# Nanobody substitutions against a Knr4/Smi1-like domain-containing protein

Target sequence: MSPLHNIVTGNPPASEHDILLIEQTMAIHLPQEYKNVLKEANGFALTNGVLIYGTEEIMERNETWEVSEYAKGYVAIGDDGGGMVFLMALEKEACQVFVVDVGDMNPQHAILVSSQLNRWLQEG

Starting nanobody (VHH) sequence: QLQLVESGGGLVQAGGSLRLSCTASGSTGPMGWFRQGPGKEREFVAYINSRGGYTYYADSVKGRFTISRDNAKNTLYLQMNSLKSEDTAVYYCAAKGPGEYKFRVWGKGTRVTVSS

Backbone model:
């Protein structure tokens, strides 16, 4: 797979231990495609201003949005700094990325941003 | 029904500070501040979770504005520092009920004018 071309800044890769610890702490199983991204860079900003959460941010942001209550069945993996939040389904094989407004986080109103996380991160 | 009333708006010079308050008639879930500038769409400003432990800011206000809440008083605050002319807007308080996806309850707004 091509390197992530749209990254402005990125942290060092997450370890397997960092990822397992955050899954345990949040009591969830993260999508495998997102975990693969973390192993390449543990949180980063895209050139279009989107922030993709690493293991040090994802719990706080999901607790900020209260995603387990206000967008059940999903996890927030990033935001645009302007009130849009990017979600993935809490399924091991999930690869689609959706966006919601903090003002209406109903997943049934979410807009599909990309059919695959890796493709979205390459194309922006 | 739950009601929200904003206060604290006014005229302030650029570089100045202003503190907005929003009193709710009862308990709420997450709360937020939104604003609508002249000729613009309403935009997100700041978000605070139900217990007040976590906050999130639009990039345009990050570092200058601080959202907080006092749940014992059912009151939401917005401390606005280093104000700029582009912060001129009507500021709205909004709240979610428990488990509600939408901000369903909105205040009528309080006007903030930042003069240069």
């Amino acid at each position: 797979m091509s390197p992530l071309h749209n990254i402005v800044t990125g942290n060092p890769p997450a370890s397997e231990h960092d990822i397992l610890l955050i899954e345990q702490t949040m009591a969830i199983h993260l999508p495998q495609e997102y975990k693969n991204v973390l192993k390449e860079a543990n949180g980063f900003a895209l050139t279009n201003g989107v922030l993709i959460y690493g293991t040090e941010e994802i719990m706080e942001r999901n607790e900020t949005w209260e995603v387990s209550e206000y967008a059940k069945g999903y996890v927030a993996i990033g935001d645009d700094g302007g009130g849009m939040v990017f979600l993935m389904a809490l399924e091991k094989e999930a690869c689609q990325v959706f966006v919601v407004d903090v003002g209406d986080m109903n997943p049934q109103h979410a807009i599909l941003v990309s059919s695959q996380l890796n493709r979205w991160l390459q194309e922006g | 029904q739950l009601q929200l009333v904003e206060s604290g708006g006014g005229l302030v010079q650029a570089g100045g500070s202003l503190r907005l308050s929003c009193t709710a008639s009862g308990s709420t879930g997450p709360m937020g501040w939104f604003r609508q500038g002249p000729g613009k769409e309403r935009e997100f400003v700041a978000y605070i979770n139900s217990r007040g432990g976590y906050t999130y800011y639009a990039d345009s206000v990050k570092g200058r504005f601080t959202i907080s809440r006092d749940n014992a008083k059912n009151t939401l605050y917005l401390q606005m520092n280093s104000l700029k002319s582009e912060d001129t807007a009507v500021y709205y308080c909004a709240a979610k009920g428990p488990g509600e996806y939408k901000f369903r309850v909105w205040g009528k707004g309080t006007r903030v004018t930042v003069s240069s």

The target was a Knr4/Smi1-like domain-containing protein from the Terrabacteria group, possibly a single domain of it. The site combined an acidic, largely helical stretch from E60 to A71, including the aromatic W65 and Y70, with strand residue D79, the glycine-rich loop after it, and a mostly loop segment from V102 to P107. Numbering is sequential along each chain and follows no antibody scheme.

All structures and binding effects described here were predicted by a model, not measured in experiments. Each mutant was compared with the parent sequence, meaning the best design at that point.

## 1. S50M

The S50M mutant ranked far lower than the starting nanobody. Binder S50 had hydrogen-bonded to target E66 through both its backbone and its side chain, whereas the mutant could not be placed reliably on the target. Methionine is longer and has no hydroxyl to offer a carboxylate, which probably made it a poor partner for E66.

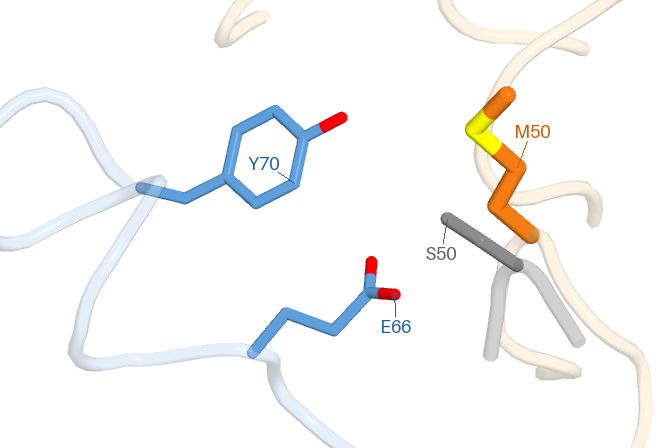
S50M is shown with the old side chain in gray, the new one in orange, and target E66 and Y70 in blue. Here and below, any dashes link polar atoms that lie close in one sampled model; the discussion ignores those that don't recur across predictions.

## 2. N49S, S50T and Y54F

Together, N49S, S50T and Y54F scored far below the parent sequence. Binder S49 still touched target E66 but lost the asparagine's hydrogen bond to the E63 backbone and its packing on T64. Binder T50 kept the bonds to target E66, and binder F54 lay against target E60, E63 and T64 as the tyrosine had. The visible losses were at position 49, although this mutant could not separate the three effects.

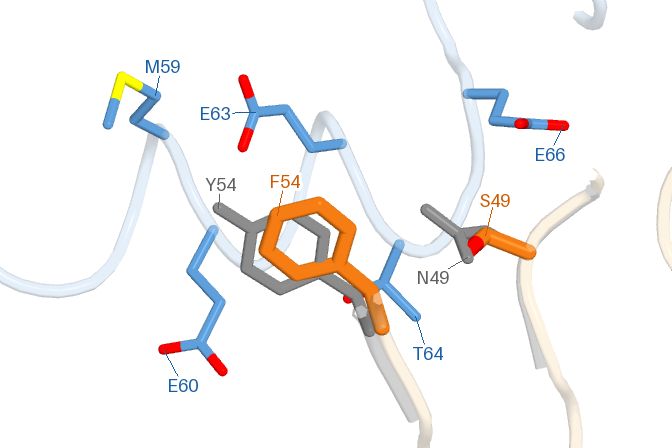
Y54F and N49S are shown with target M59, E60, E63, T64 and E66.

## 3. N49S

On its own, N49S was predicted to impair binding. The hydrogen bond to the target E63 backbone and the contact with T64 again disappeared, suggesting that serine was too short to reach the helix. The penalty was smaller than in mutant 2, so the other substitutions there probably added a cost in that combination.

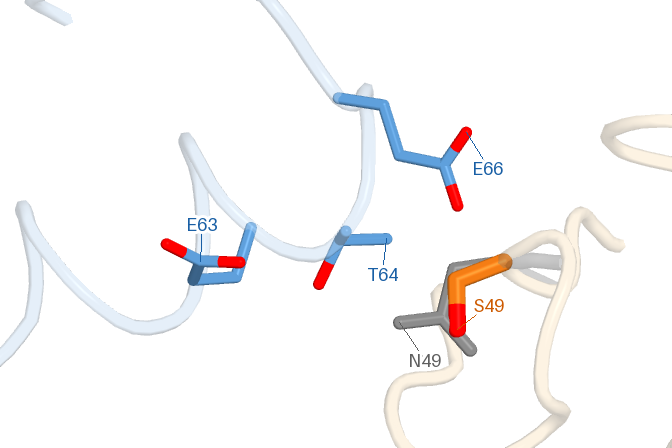
N49S is shown beside target E63, T64 and E66.

## 4. Y56F

The predicted effect of Y56F was negative. Binder Y56 had rested on target W65, D79 and G81, hydrogen-bonding to D79 and the G81 backbone. Phenylalanine preserved the packing and also touched target R61, but made neither bond. The ring alone apparently could not replace a hydroxyl next to the acidic D79.

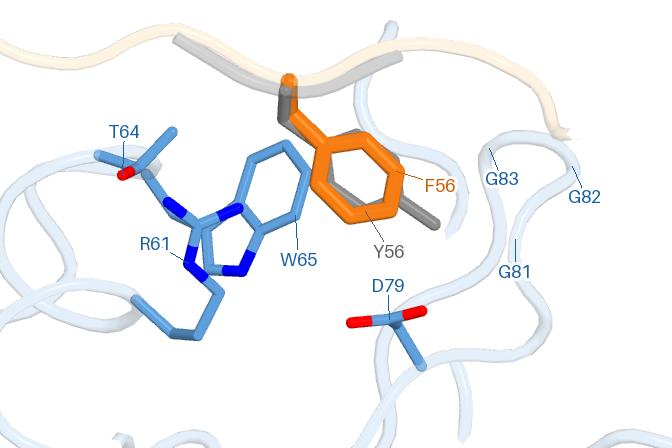
Y56F is shown among target R61, W65, D79, G81 and neighboring residues.

## 5. T55S

T55S ranked higher and was carried forward into the parent sequence. Binder residue 55 hydrogen-bonded to target R61 through its backbone both before and after losing the threonine methyl group, so the contacts did not explain the gain.

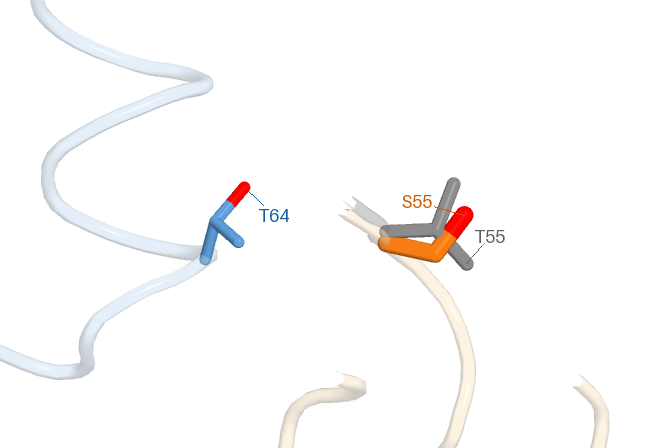
T55S is shown near target T64.

## 6. E100T

E100T was computed to be unfavorable and was not kept. Binder residue 100 sat at the edge of the interface, only grazing target Y70 as either glutamate or threonine. The substitution removed a charge and added branching near the backbone, but no change in contacts accounted for the result.

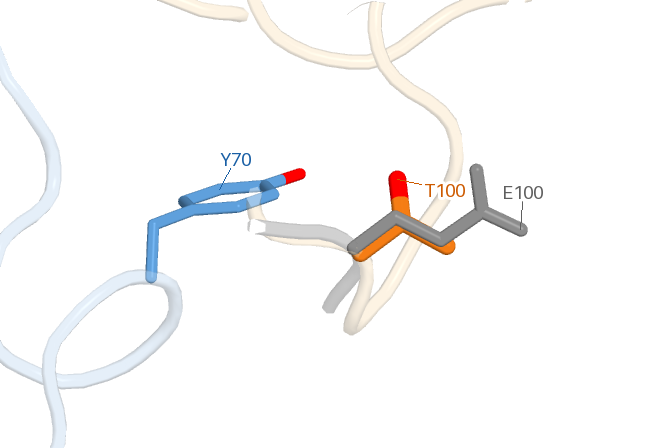
E100T is shown with target Y70.

## 7. S50T, E100D and Y101H

The combination of S50T, E100D and Y101H was predicted to improve binding, and all three joined T55S in the parent sequence. Binder T50 retained a hydroxyl and the bonds to target E66, while binder D100 remained marginal to the interface.

Binder Y101 had packed against target Y70, A71, M105, N106 and P107. The smaller histidine kept the packing on M105 and N106 and the backbone pairing with M105, and added a hydrogen bond to the Y70 backbone. Nearby, binder G99 lost its backbone bond to target Y70. A polar ring may have suited the exposed target backbone, but the gain could not be assigned to any one substitution.

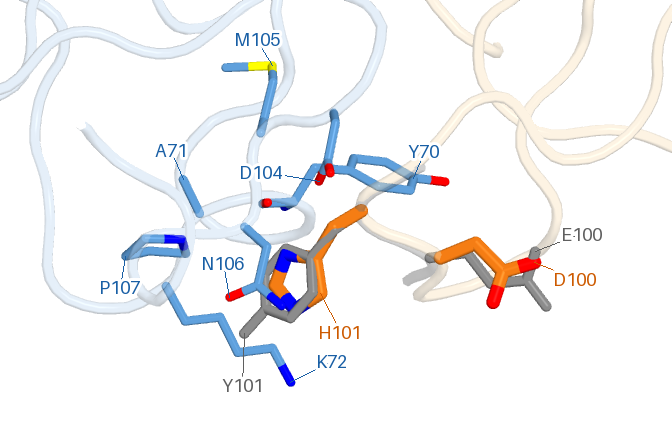
Y101H and E100D are shown with target Y70, A71, K72 and D104 through P107.

## 8. F103K

F103K scored far below the parent sequence. Binder F103 had lain against target G103 and paired with it backbone to backbone; with lysine, no dependable arrangement of the complex emerged. Glycine leaves a flat stretch of backbone for a ring to cover, and a flexible, charged chain was probably ill suited to that role.

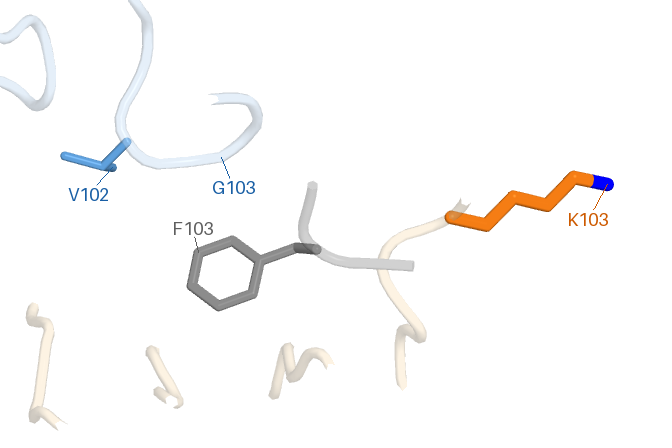
F103K is laid onto the earlier design's pose beside target V102 and G103.

## 9. T50A

T50A had a strongly negative predicted effect. Alanine kept the binder's backbone hydrogen bond to target E66 but lost the side-chain bond. Together with S50M, this suggested that a small hydroxyl-bearing residue mattered here and that the backbone bond was not enough.

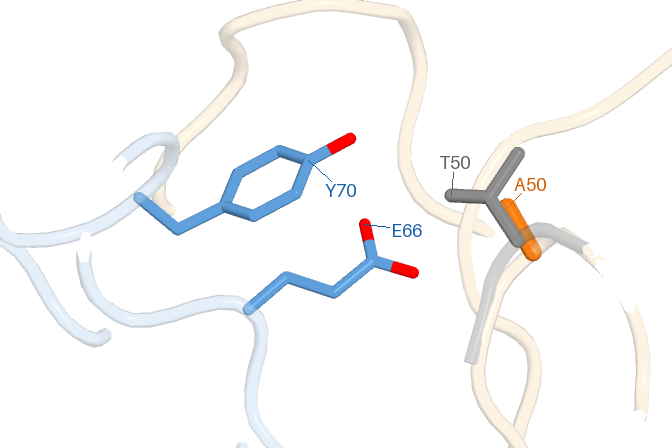
T50A is shown with target E66 and Y70.

## 10. Y54N, K96R and H101Y

The mutant carrying Y54N, K96R and H101Y ranked far lower. Binder N54 gained a hydrogen bond to target E60 and still touched T64, but gave up the ring's packing on E60 and E63. Binder R96 reproduced the lysine's contacts with target Y70 and the V102 backbone. Restoring tyrosine at binder position 101 removed the bond to the target Y70 backbone and the packing on M105, and binder G99 lost its bond to target E69. The losses were too widespread to identify a single cause.

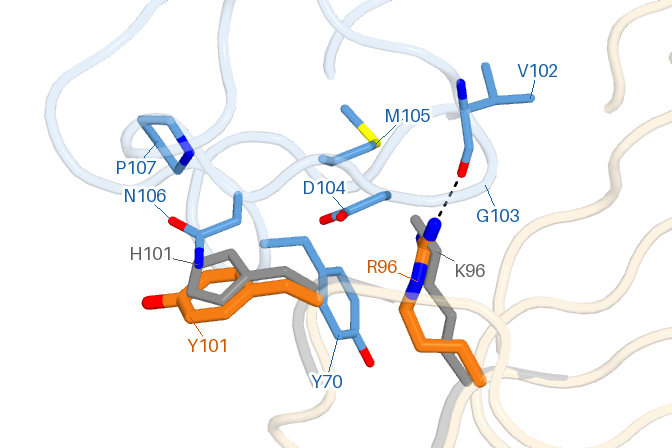
H101Y and K96R are shown with target Y70 and V102 through P107.

## 11. Y47F, Y56W and D100E

Combining Y47F, Y56W and D100E was computed to be highly unfavorable. Binder F47 still packed against target T64, W65 and V102, and binder E100, like the aspartate, only brushed target Y70. Binder W56 kept a hydrogen bond to target D79 and the packing on R61, W65 and D79, but no longer touched G81. These modest changes did not readily explain so large a drop, although the bulk of tryptophan or the missing hydroxyl at position 47 may have contributed.

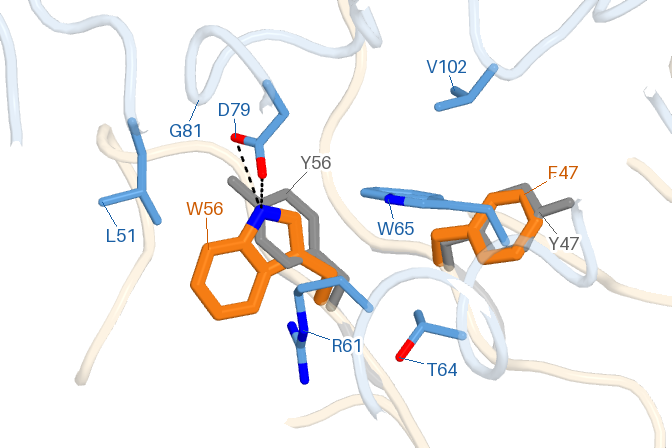
Y56W and Y47F are shown with target residues including R61, T64, W65, D79, G81 and V102.

## 12. P30N, G99E and K102P

P30N, G99E and K102P together were predicted to impair binding severely. In the parent sequence, binder P30 touched target Y70, the binder G99 backbone bonded to target E69, and binder K102 lay against target D104. The mutant's placement was too uncertain to assign contacts. Exchanging glycine and proline residues could have reshaped the loops, and the added negative charge may have suited the acidic site poorly.

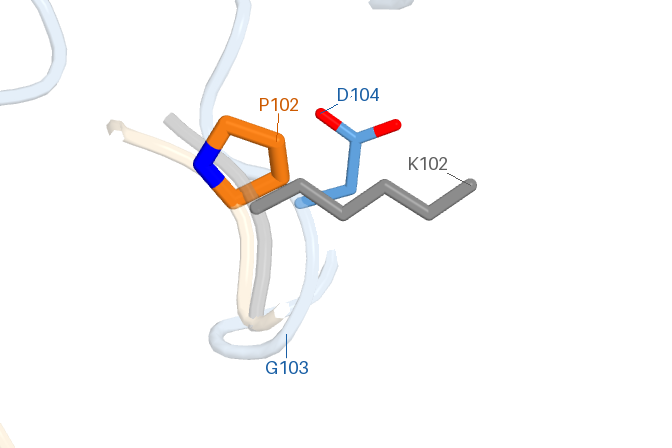
K102P is laid onto the earlier design's pose near target G103 and D104.

## 13. T50H, S55K and P98Y

With T50H, S55K and P98Y, the design scored far below the parent sequence. Binder H50 maintained the hydrogen bonds to target E66 and also packed against it, but binder K55 lost the backbone bond to target R61. Binder residue 98 stayed peripheral. The bonds from binder N49 to target E63 and from binder G99 to target E69 also vanished, suggesting that the larger side chains collectively disturbed the fit along the helix.

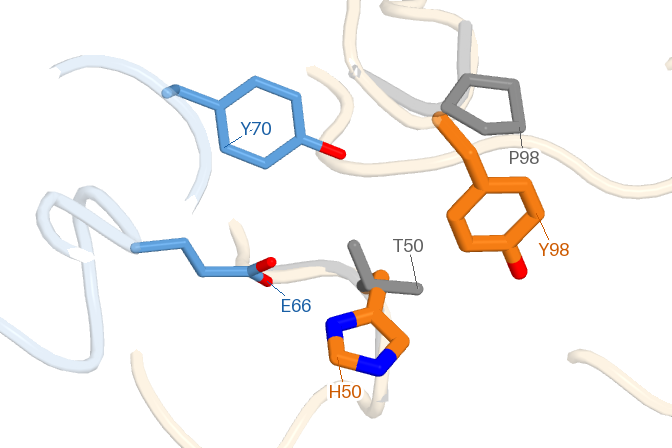
T50H and P98Y are shown with target E66 and Y70.

## 14. N49F, Y54H and H101Y

The predicted effect of N49F, Y54H and H101Y was strongly negative, and the model settled on no convincing complex. Binder N49 and H101 had hydrogen-bonded to the target backbone at E63 and Y70, respectively, while binder Y54 had covered target E60, E63 and T64. Phenylalanine cannot supply the asparagine's side-chain bond, which was one plausible contributor among several.

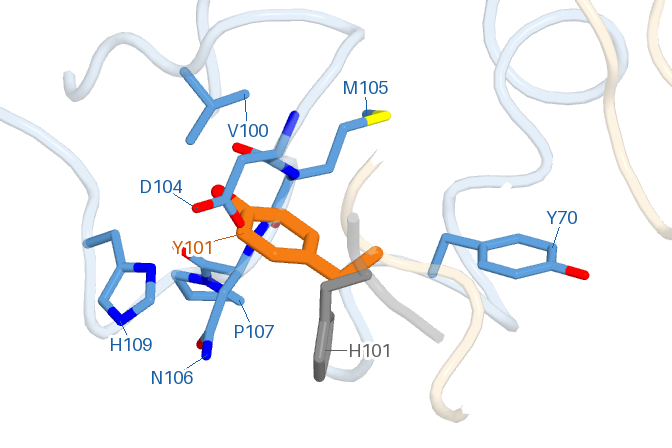
H101Y is laid onto the earlier design's pose with target residues including Y70, M105, N106 and P107.

## 15. G97Q

G97Q scored above the parent sequence and was carried forward. Binder residue 97 made only glancing contact with target Y70 before and after, but nearby binder G99 regained its backbone hydrogen bond to that tyrosine. Replacing a flexible glycine may have helped indirectly, by favoring a loop shape that presented G99 to the target.

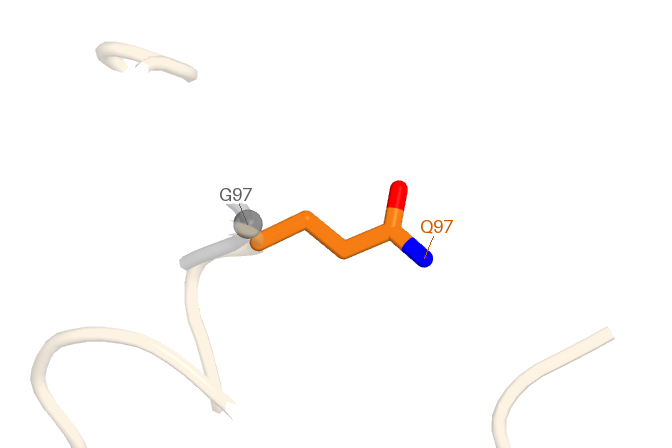
G97Q is shown with no target residue close enough to be drawn.

## 16. Y47L

Y47L ranked far lower than the updated parent sequence. Binder Y47 had spanned target T64, W65 and V102, whereas leucine reached only T64 and W65. New packing of binder P30 on target E66 and binder F103 on target V102 appeared, while binder G99 lost its bond to target Y70. A shorter aliphatic side chain seemed unable to bridge the helix and the V102 loop.

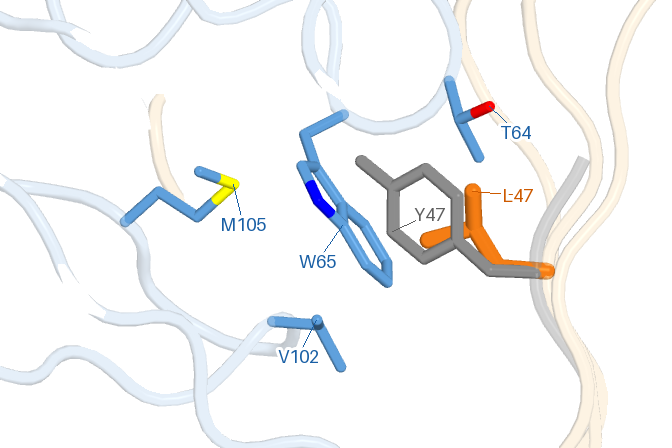
Y47L is shown with target T64, W65, V102 and M105.

## 17. P30I, K96F and K102H

Taken together, P30I, K96F and K102H were computed to be very unfavorable. Binder P30 and K96 had both rested against target Y70, with the lysine also bonding to the target V102 backbone, and binder K102 had contacted target D104. No trustworthy geometry was obtained for the mutant. Removing both lysines from an acidic site may have been costly, but their effects were not isolated.

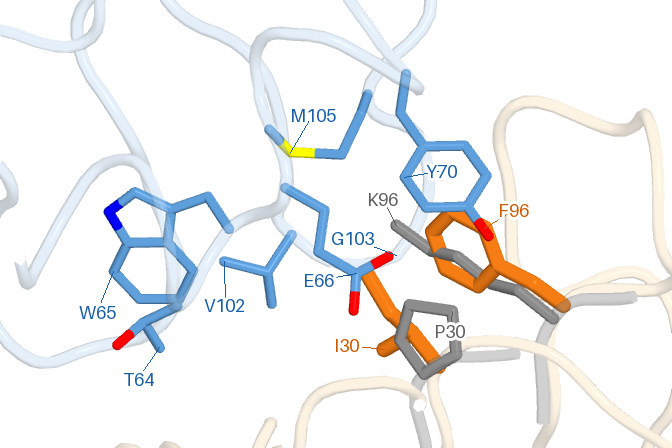
K96F and P30I are shown with target residues including W65, E66, Y70, V102 and M105.

## 18. Y47K

Y47K was predicted to impair binding greatly. It replaced the binder ring that had packed on target T64, W65 and V102, and the nanobody could no longer be positioned with confidence. Burying a charge on this largely nonpolar patch was probably costly and, like Y47L, the result pointed to a need for a broad aromatic side chain.

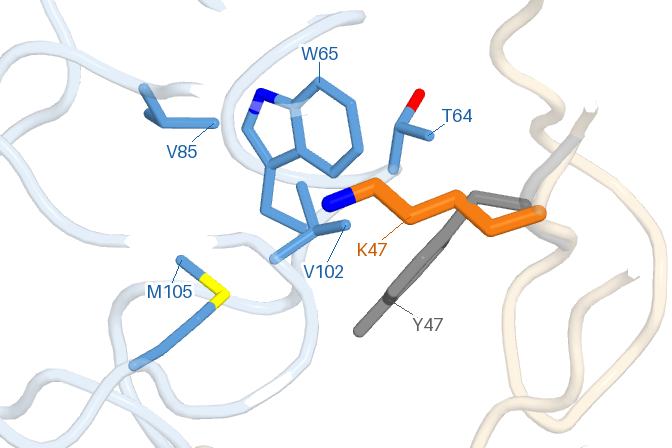
Y47K is laid onto the earlier design's pose among target T64, W65, V85, V102 and M105.

## The final design

The best design was mutant 15, which carried S50T, T55S, G97Q, E100D and Y101H. It ranked far higher than the starting nanobody, and its interface was predicted with confidence.

Final sequence: QLQLVESGGGLVQAGGSLRLSCTASGSTGPMGWFRQGPGKEREFVAYINTRGGYSYYADSVKGRFTISRDNAKNTLYLQMNSLKSEDTAVYYCAAKQPGDHKFRVWGKGTRVTVSS

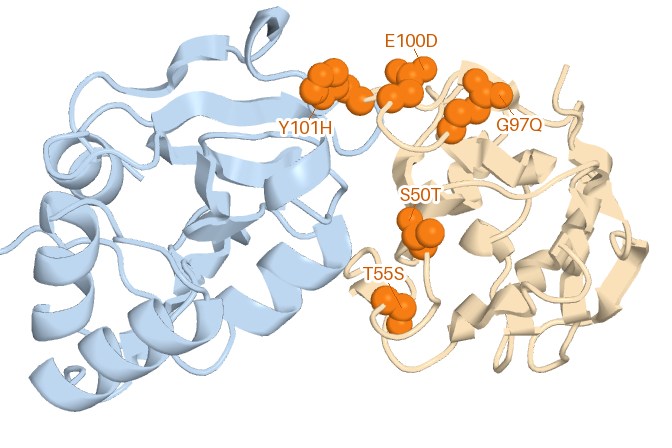
The final complex is shown with the target in pale blue, the binder in pale orange, and side chains that differ from the start as orange spheres.

## What the predictions favor

Along the target's acidic helical stretch, the predictions favor compact hydrogen-bonding side chains: asparagine at binder position 49 for the target E63 backbone, and serine or threonine at binder position 50 for target E66. They favor tyrosine at binder position 47, bridging target T64, W65 and V102, and at binder position 56, where the hydroxyl reaches target D79. Binder F103 covers target G103 and pairs with its backbone.

Serine at binder position 55 and glutamine at 97 are also preferred, though neither adds a contact of its own. Binder H101, which links the target backbone at Y70 and M105, is supported only in combination with T50 and D100. Keeping binder P30, Y54, K96, G99 and K102 is prudent, but they were changed only in groups. Binder F44 and D59 contact the target's glycine-rich loop and were never varied.

The predictions argue against lysine at binder positions 47 and 103 despite the site's acidity, leucine at 47, shortening N49 to serine, and removing the hydroxyl at 50 or 56.